An antibody Fv against a bacterial META domain-containing protein

The starting design was an antibody Fv that sat with both chains against a bacterial META domain-containing protein. All the structures and binding outcomes here came from a model, and none was measured.

Target: MKKSLILLSVLAFFGCANTNNVEVAKEVKKLENKEYKISKIIVKDTNKEYSNSSNWSLIIEDNKLGMFVGCNRIFSAIKQENNNIYYENPASTKMMCPNQVMEVENAVASSLTSMQIIENGLENDKVKIIFE

Starting design: VH: DVQLQESGPSLVKPSQTLSLTCSVTGDTGNGELWSWIRKFPGNRLEYMGYVSAGDFPRYNPSLKSRISITRDTSKNQYYLDLNSVTTEDTATYYCANYGFEYWGQGTLVTVSA VL: DIVLTQSPATLSVTPGNSVSLSCRASQSIDINLHWYQQKSHESPRLLIKYASVRLSGIPSRFSGSGSGTDFTLSINSVETEDFGMYFCQQQDLYGSTFGGGTKLEIK

Computed backbone of the complex, before any changes:
Amino acid sequence: MKKSLILLSVLAFFGCANTNNVEVAKEVKKLENKEYKISKIIVKDTNKEYSNSSNWSLIIEDNKLGMFVGCNRIFSAIKQENNNIYYENPASTKMMCPNQVMEVENAVASSLTSMQIIENGLENDKVKIIFE
Amino acid sequence: DVQLQESGPSLVKPSQTLSLTCSVTGDTGNGELWSWIRKFPGNRLEYMGYVSAGDFPRYNPSLKSRISITRDTSKNQYYLDLNSVTTEDTATYYCANYGFEYWGQGTLVTVSA
Amino acid sequence: DIVLTQSPATLSVTPGNSVSLSCRASQSIDINLHWYQQKSHESPRLLIKYASVRLSGIPSRFSGSGSGTDFTLSINSVETEDFGMYFCQQQDLYGSTFGGGTKLEIK
């Protein structure tokens, strides 16, 4: 049986079929309809890393996103395609908050065009958002 | 200046839907959130939820199955619907803006047979 | 979910004396805590935002302090108009969470 050869390919770690079958199945990354707690935000322009100290989170409900990173509520309609999130008409509340809080929020708010969905977060050329 | 006014019934029977209106006057802008809060007879405050531009509502998880908050931007009005009320829903109901700088006067709703 | 615990539940004071009201968060909220006063038959009034920033028009006898999980509202030389309920509050994705309140009453 040709399939017995596959079962004995343990020698290459998973030695099944061959090493080119180690190529990951093409993974379509999508965020689920749930709340994601945010652990860190990296602002790429300044190389500053901000750790969550004020109950930061992001929620997906169907084609809508809500986010809180310390001050204002940020919300947008979204589309998820080709391992990316695209923001459609993002908006936020307009409360004035202390500078250190606004610094993180302003960086995130200025980056709401599109982000790549990565293993543990969202990323584009301006910010990296890391989930818990 | 921004002013808020709650209106609706003062008495609702158990199992019915409580429906309230918040009327907003003054310049509020497009990005404002309008919230519903209630105060129980023991002076405990409970945040109920909000609705935003684009009709993106968010509800207190404890109320999620019973609550609906909607708006009519042409009337600058915001609506609370709370389904299947019980006597435990007796409270003074307030609307407020996101920053809670502006509050309505509150309306007492009694749920009683 | 964030829980805010206020203590004491009731605080009796003679006008002219000073008091401190406590609010404790179940996890760190940095400085994202706000204080409200509510007198009988009135709507809540925002006093302090972001732990220590007093709003315009609020008397200087009110002050706030703290960060992380432990927060304090102080009232120096309590006046008769200060009696009423005091609430702490924080904001999150679902809107807001209020503490259970402290009743400030005349001794």
């Amino acid at each position: 049986m040709k399939k017995s050869l596959i079962l004995l390919s343990v020698l290459a770690f998973f030695g099944c079929a061959n090493t080119n079958n180690v190529e990951v199945a093409k993974e379509v990354k999508k965020l689920e309809n749930k709340e994601y707690k945010i652990s860190k935000i990296i602002v790429k322009d300044t190389n500053k890393e901000y750790s969550n100290s004020s109950n930061w989170s992001l929620i997906i409900e169907d084609n809508k996103l809500g986010m809180f990173v310390g001050c204002n509520r940020i919300f947008s309609a979204i589309k998820q395609e080709n391992n990316n999130i695209y923001y459609e008409n993002p908006a936020s509340t307009k409360m004035m908050c202390p500078n250190q809080v606004m610094e993180v929020e302003n960086a995130v708010a200025s980056s709401l065009t599109s982000m790549q969905i990565i293993e543990n977060g969202l990323e584009n050329d301006k910010v990296k958002i890391i989930f818990e | 200046d921004v002013q808020l006014q709650e209106s609706g019934p003062s008495l609702v029977k158990p199992s019915q839907t409580l429906s309230l209106t918040c009327s907003v006057t003054g310049d509020t802008g497009n990005g404002e959130l309008w919230s519903w809060i209630r105060k129980f007879p023991g002076n405990r405050l409970e945040y109920m939820g909000y609705v935003s531009a684009g009709d993106f509502p968010r509800y207190n998880p404890s109320l999620k199955s019973r609550i609906s908050i909607t708006r009519d931007t042409s009337k600058n009005q915001y609506y609370l619907d709370l389904n299947s009320v019980t006597t435990e829903d007796t409270a003074t109901y307030y609307c407020a803006n996101y920053g809670f700088e502006y509050w309505g006067q509150g309306t007492l709703v009694t749920v009683s047979a | 979910d964030i829980v805010l615990t206020q203590s004491p539940a009731t605080l009796s004071v003679t006008p002219g004396n000073s008091v401190s009201l406590s609010c404790r968060a179940s996890q760190s909220i940095d400085i994202n805590l706000h204080w409200y006063q509510q007198k009988s038959h009135e709507s809540p009034r925002l006093l302090i935002k972001y732990a220590s920033v007093r709003l315009s028009g609020i008397p200087s006898r009110f002050s706030g302090s703290g960060s992380g999980t432990d927060f304090t509202l102080s009232i120096n030389s309590v006046e008769t108009e200060d009696f009423g309920m005091y609430f702490c509050q924080q904001q999150d994705l679902y809107g807001s969470t209020f503490g259970g309140g402290t009743k400030l009453e005349i001794k």

Residues are numbered sequentially along each chain. The heavy chain met target Glu61, Lys64, Phe75 and Thr93, while the light chain reached target Ser53, Asn55, Phe68 and Pro98. Both contacted target Arg73.

The first step made light-chain I29A and N32K. Ile29 had grazed target Ser53 and Ser54, and Asn32 had lain lightly against target Ser54, Phe68 and Gly70. Once these changes were in place, the binder was predicted to bind far more loosely, so the start remained the baseline. The model could not place the variant reliably, leaving no contacts to explain why.

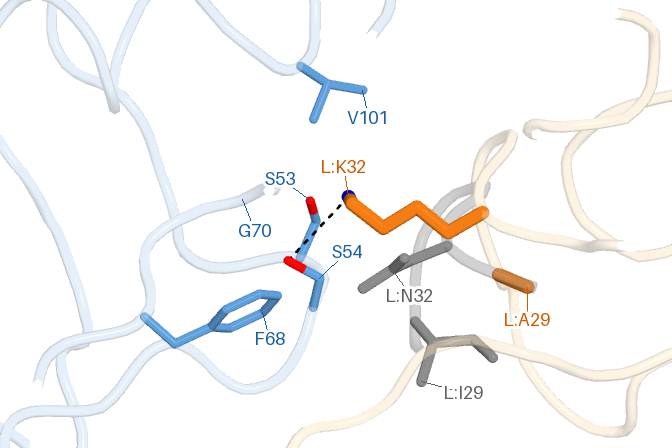
Light-chain I29A and N32K near target Ser53, Ser54, Phe68 and Gly70, with old side chains gray, new ones orange and target residues blue. Each close-up shows one of several predicted models, with close polar atoms joined by dashes; the text counts only contacts that most of the models share.

The second step paired heavy-chain G31D with light-chain D30G. Gly31 had brushed target Phe75, Ser92 and Thr93, while Asp30 had rested on target Ser53 and shared a backbone hydrogen bond with it. The predicted outcome was a more stable complex, and the pair joined the baseline. Asp31 found no lasting partner, and Gly30 kept the backbone bond, which needs no side chain. These contacts did not explain the gain.

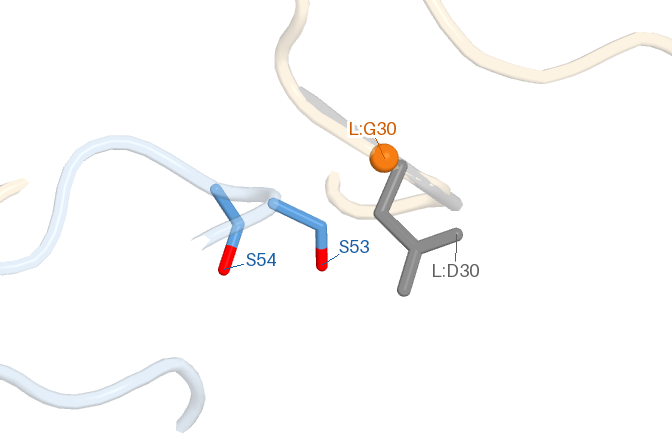
Light-chain D30G beside target Ser53 and Ser54.

Next came heavy-chain Y50W and light-chain N32L. Tyr50 had leaned on target Arg73, and Asn32 on target Ser54. Assessed against the target, the variant showed a loss in predicted affinity and was dropped. Trp50 added contact with target Phe75, and Leu32 with target Phe68 and Gly70, but light-chain Tyr50 lost its hydrogen bond to the Gly70 backbone. The extra nonpolar contact may not have repaid that loss.

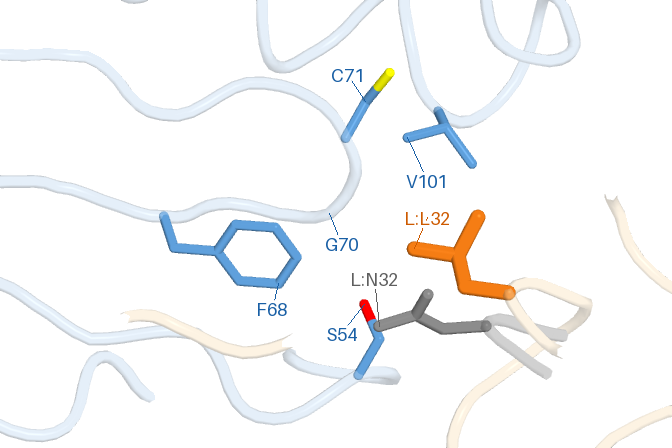
Light-chain N32L near target Ser54, Phe68 and Gly70.

Step four made light-chain D92V and S96Y. Asp92 had hydrogen-bonded through its backbone to target Arg73, which Ser96 only skimmed. The changes hurt modelled binding and were set aside. Tyr96 bonded to target Arg73, but Val92 gave up its own bond and rested on target Asn55. Heavy-chain Arg58 also lost its salt bridge to target Glu61, suggesting that the new arrangement disturbed the wider fit.

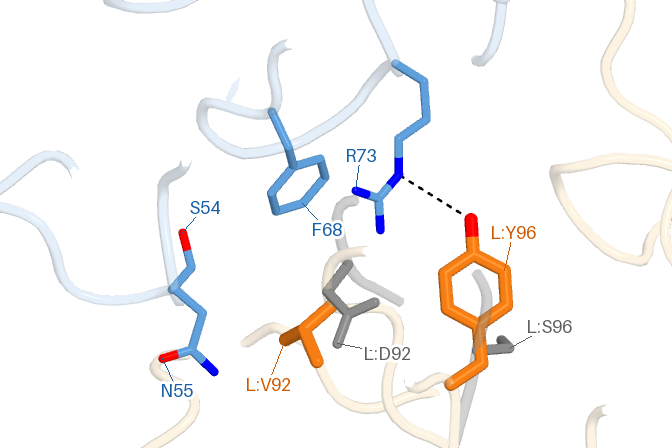
Light-chain D92V and S96Y with target Asn55, Phe68 and Arg73.

Step five tried light-chain S28W and L93F. Ser28 had just reached target Ser53, while Leu93 had nestled against target Leu58, Ile59, Gly66, Met67 and Phe68. Given these changes, the model expected diminished binding, and the baseline stood. Trp28 lay on target Asn52 and Ser53. Phe93 gained packing against target Arg73 but lost Leu58 and Phe68, so a flat ring may have suited this patch less than branched leucine.

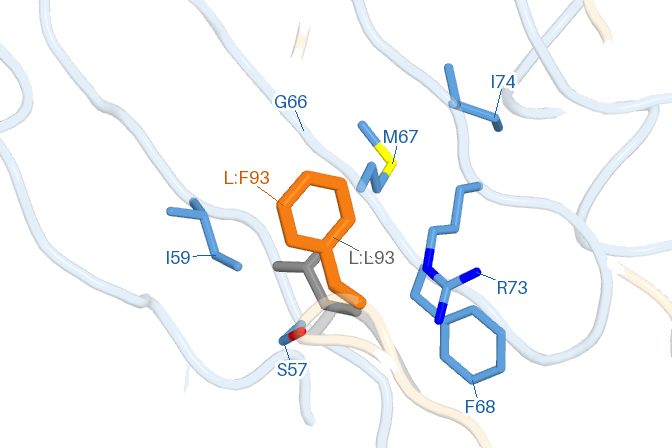
Light-chain L93F among target Ile59, Gly66, Met67, Phe68 and Arg73.

The sixth step combined heavy-chain A53Y with light-chain D92F. Ala53 had grazed target Phe75, and Asp92 had its backbone bond to target Arg73. Following these changes, the binder was expected to bind much less tightly, and neither was kept. No dependable pose emerged, so crowding by the added rings was only a guess.

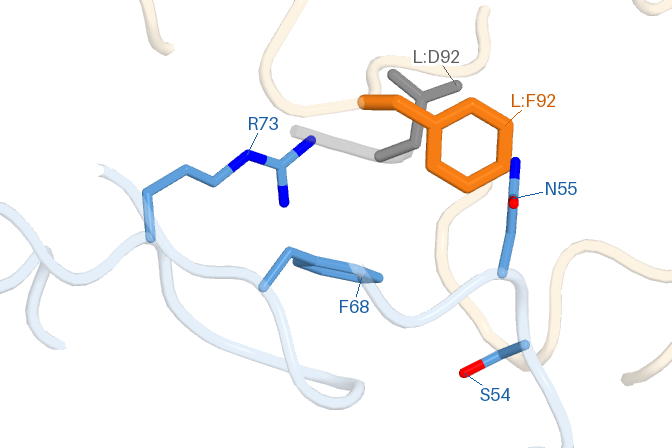
Light-chain D92F near target Asn55, Phe68 and Arg73.

Step seven brought heavy-chain L33N and light-chain I29H. Leu33 had pressed against target Arg73 and Thr93, while Ile29 had only brushed target Ser53 and Ser54. With the pair in place, the binder was predicted to bind far more tightly and became the baseline. Asn33 still met target Thr93 and now hydrogen-bonded to Arg73, while His29 settled on target Ser54 and Asn55. The heavy-chain Gly54 backbone also gained a bond to target Lys64. An amide plausibly suited arginine's charged tip better than leucine had, though neither change was tried alone.

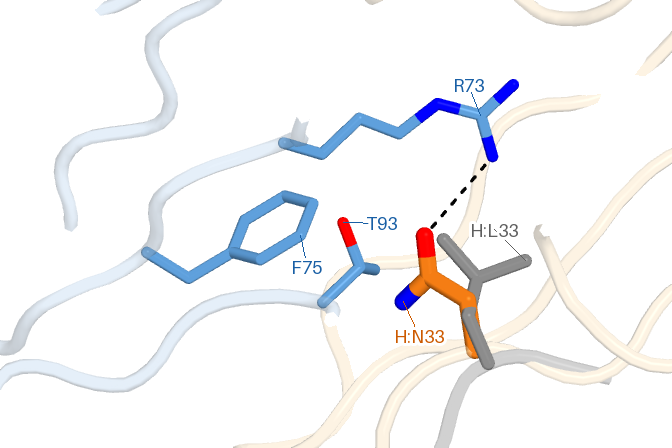
Heavy-chain L33N with target Arg73, Phe75 and Thr93.

The eighth step made light-chain K49Y and L93V. Framework Lys49 had bonded to the backbone of target Met96, and Leu93 had covered its largely nonpolar patch, now including target Phe75. The computed outcome was a much less stable complex, and the baseline held. Tyr49 traded the hydrogen bond for contact with target Met95, while Val93 lost target Leu58, Gly66 and Phe75. Valine may have been too short, but the missing bond could also have mattered.

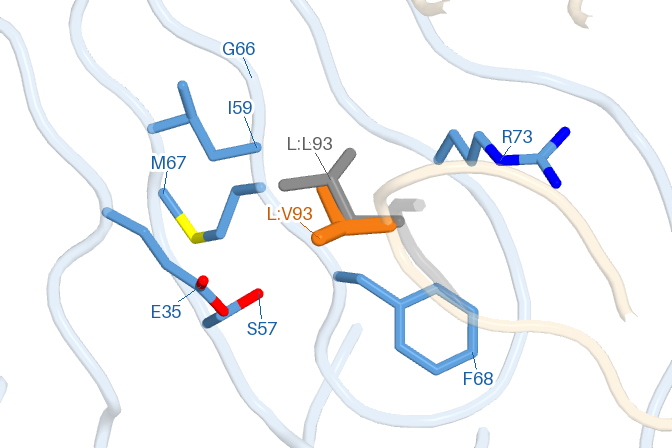
Light-chain L93V near target Ile59, Gly66, Met67 and Phe68.

Step nine paired heavy-chain G99R with light-chain D92L. Gly99 had skimmed target Met95, and Asp92 had by now been bonding to target Asn55 and Arg73 and touching Phe68. The variant showed a large loss in predicted affinity and was discarded. Its placement was too uncertain to reveal a cause, although leucine cannot make aspartate's side-chain hydrogen bonds.

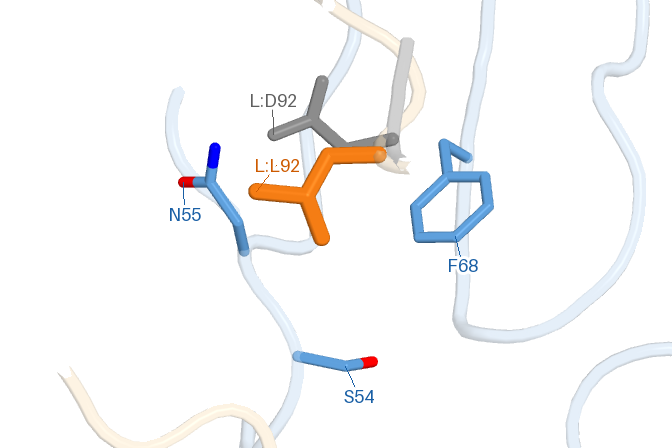
Light-chain D92L, laid onto the earlier design's pose, with target Ser54, Asn55 and Phe68.

The tenth step introduced heavy-chain S52P and light-chain G95P. Ser52 had sat against target Phe75, and the Gly95 backbone had bonded to target Arg73. The changes badly hurt predicted binding and were not kept. The model settled on no clear pose. Proline restricts the backbone, so either loop might have been distorted.

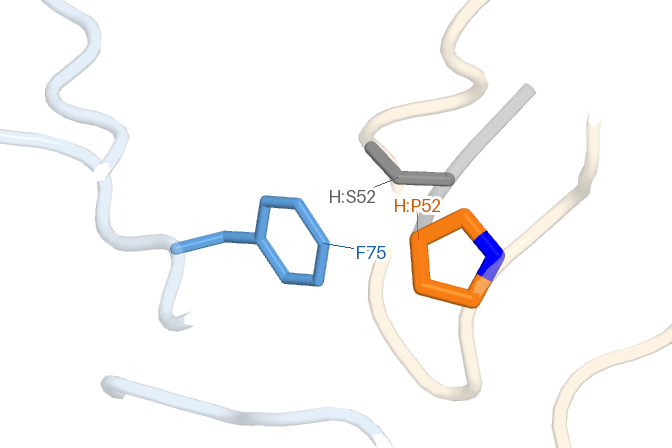
Heavy-chain S52P beside target Phe75.

Step eleven made heavy-chain G99S and light-chain H29L. Gly99 had scarcely met target Met95, while His29 had rested on target Ser54 and Asn55. Given this pair, the model expected improved binding, and it became the baseline. Ser99 packed against target Met95. Leu29 only grazed the target, but light-chain Ile2 and Asp92 gained packing against target Asn55. Serine may have filled a small gap, and the histidine's contacts appeared replaceable.

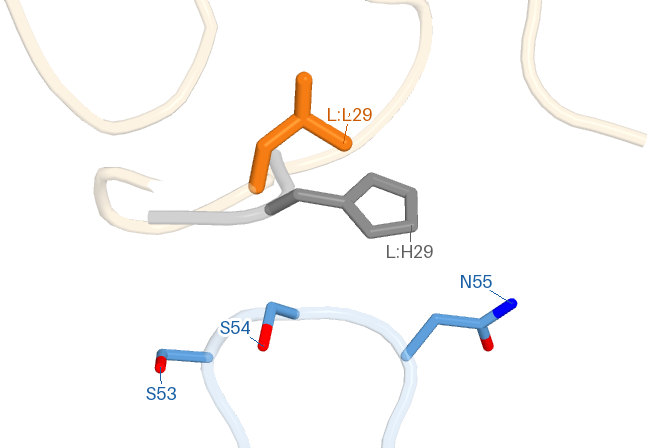
Light-chain H29L near target Ser53, Ser54 and Asn55.

The twelfth step tried heavy-chain E32D and light-chain G95T. Glu32 had held no steady contact, and Gly95 had its backbone bond to target Arg73. Following these changes, the binder was predicted to bind far less tightly, so the baseline stayed. Asp32 also lacked a partner, and Thr95 kept the bond. However, heavy-chain Asn33 and Asp55 lost their bonds to target Arg73 and Lys64, and heavy-chain Ser52 left target Phe75. Either change might have shifted neighboring loops.

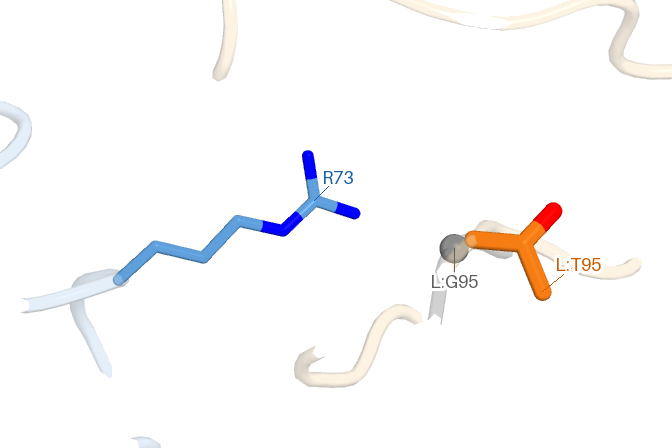
Light-chain G95T beside target Arg73.

Step thirteen made heavy-chain F56N and Y98V. Phe56 had covered target Ile59, Lys64, Leu65, Gly66 and Phe75. Tyr98 had bonded to the target Cys71 backbone and lain across Asn72, Arg73, Thr93 and Met95. Once both were replaced, modelled binding was far looser, and the variant was dropped. Asn56 hydrogen-bonded to target Glu61 and Lys64, while Val98 reached only target Thr93. The new polar bonds apparently could not make up for the broad aromatic surfaces.

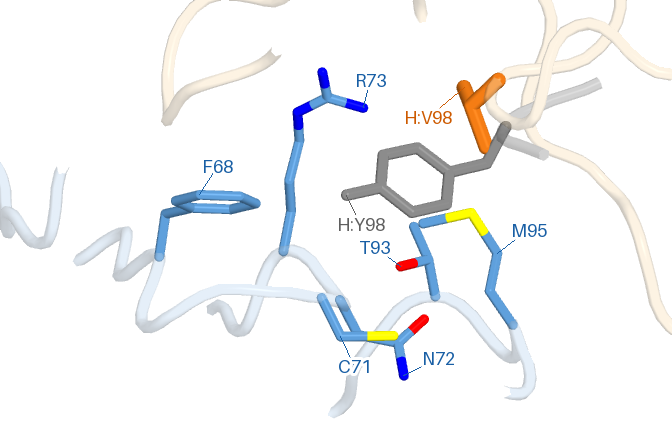
Heavy-chain Y98V with target Cys71, Asn72, Arg73, Thr93 and Met95.

The fourteenth step combined heavy-chain Y98I and S99K. Tyr98 had held those same contacts, with Ser99 beside it on target Met95. The predicted outcome was a strongly destabilized complex, and the baseline was retained. There was no trustworthy pose to inspect, but removing the ring and hydroxyl, or adding a long charged neighbor, could have been responsible.

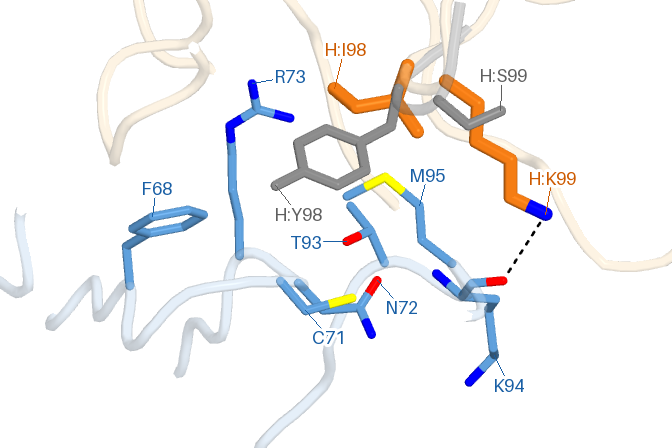
Heavy-chain Y98I and S99K near target Cys71, Arg73, Thr93 and Met95.

Step fifteen tried heavy-chain F56I and S99P. Phe56 had spanned the target patch around Ile59, Lys64 and Phe75, and Ser99 had touched target Met95. The variant showed a large loss in computed affinity and was rejected. Pro99 still met target Met95, but Ile56 kept only target Lys64, to which heavy-chain Asp55 lost its backbone bond. Being nonpolar was probably not enough at position 56, though proline may have contributed.

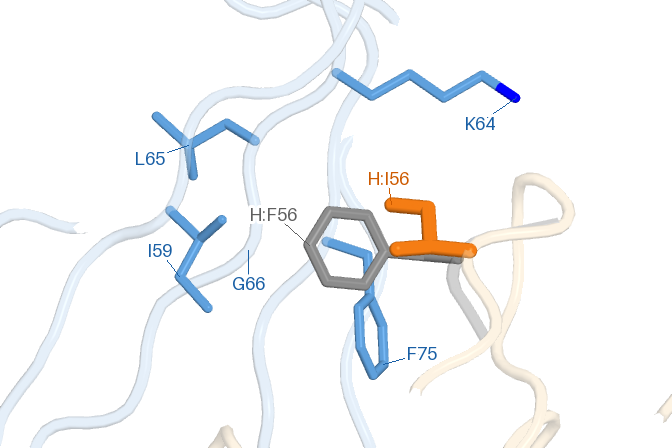
Heavy-chain F56I among target Ile59, Lys64, Leu65, Gly66 and Phe75.

The best design was the baseline from step eleven, carrying heavy-chain G31D, L33N and G99S with light-chain I29L and D30G. It was predicted to bind far better than the start, with a confidently modelled interface.

Final design: VH: DVQLQESGPSLVKPSQTLSLTCSVTGDTGNDENWSWIRKFPGNRLEYMGYVSAGDFPRYNPSLKSRISITRDTSKNQYYLDLNSVTTEDTATYYCANYSFEYWGQGTLVTVSA VL: DIVLTQSPATLSVTPGNSVSLSCRASQSLGINLHWYQQKSHESPRLLIKYASVRLSGIPSRFSGSGSGTDFTLSINSVETEDFGMYFCQQQDLYGSTFGGGTKLEIK

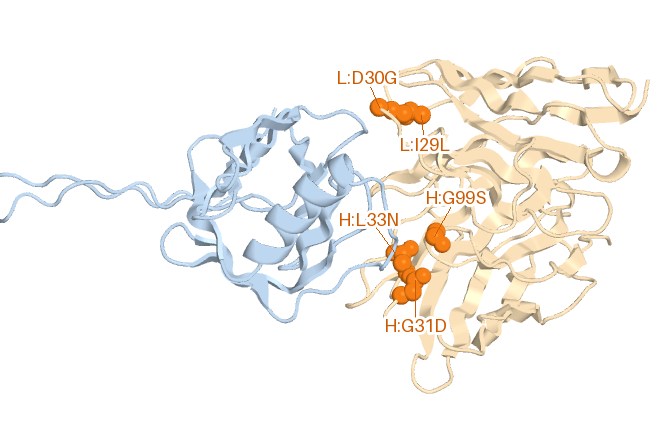
The final complex, with the target pale blue, the binder pale orange and side chains that differ from the start as orange spheres.

The predictions favored a binder that surrounded target Arg73 with hydrogen bonds, from an amide at heavy-chain 33 and the backbones of light-chain Asp92 and Gly95. Around that center, they favored the aromatic rings of heavy-chain Phe56 and Tyr98, leucine at light-chain 93, a small serine at heavy-chain 99 against target Met95, and an intact salt bridge from heavy-chain Arg58 to target Glu61.

Because the changes came in pairs, each positional lesson is an inference. The predictions argued against removing those rings, resizing light-chain Leu93, making light-chain Asp92 nonpolar, or replacing light-chain Asn32 or Gly95. They also cautioned against gaining a local contact at the cost of hydrogen bonds elsewhere in the interface.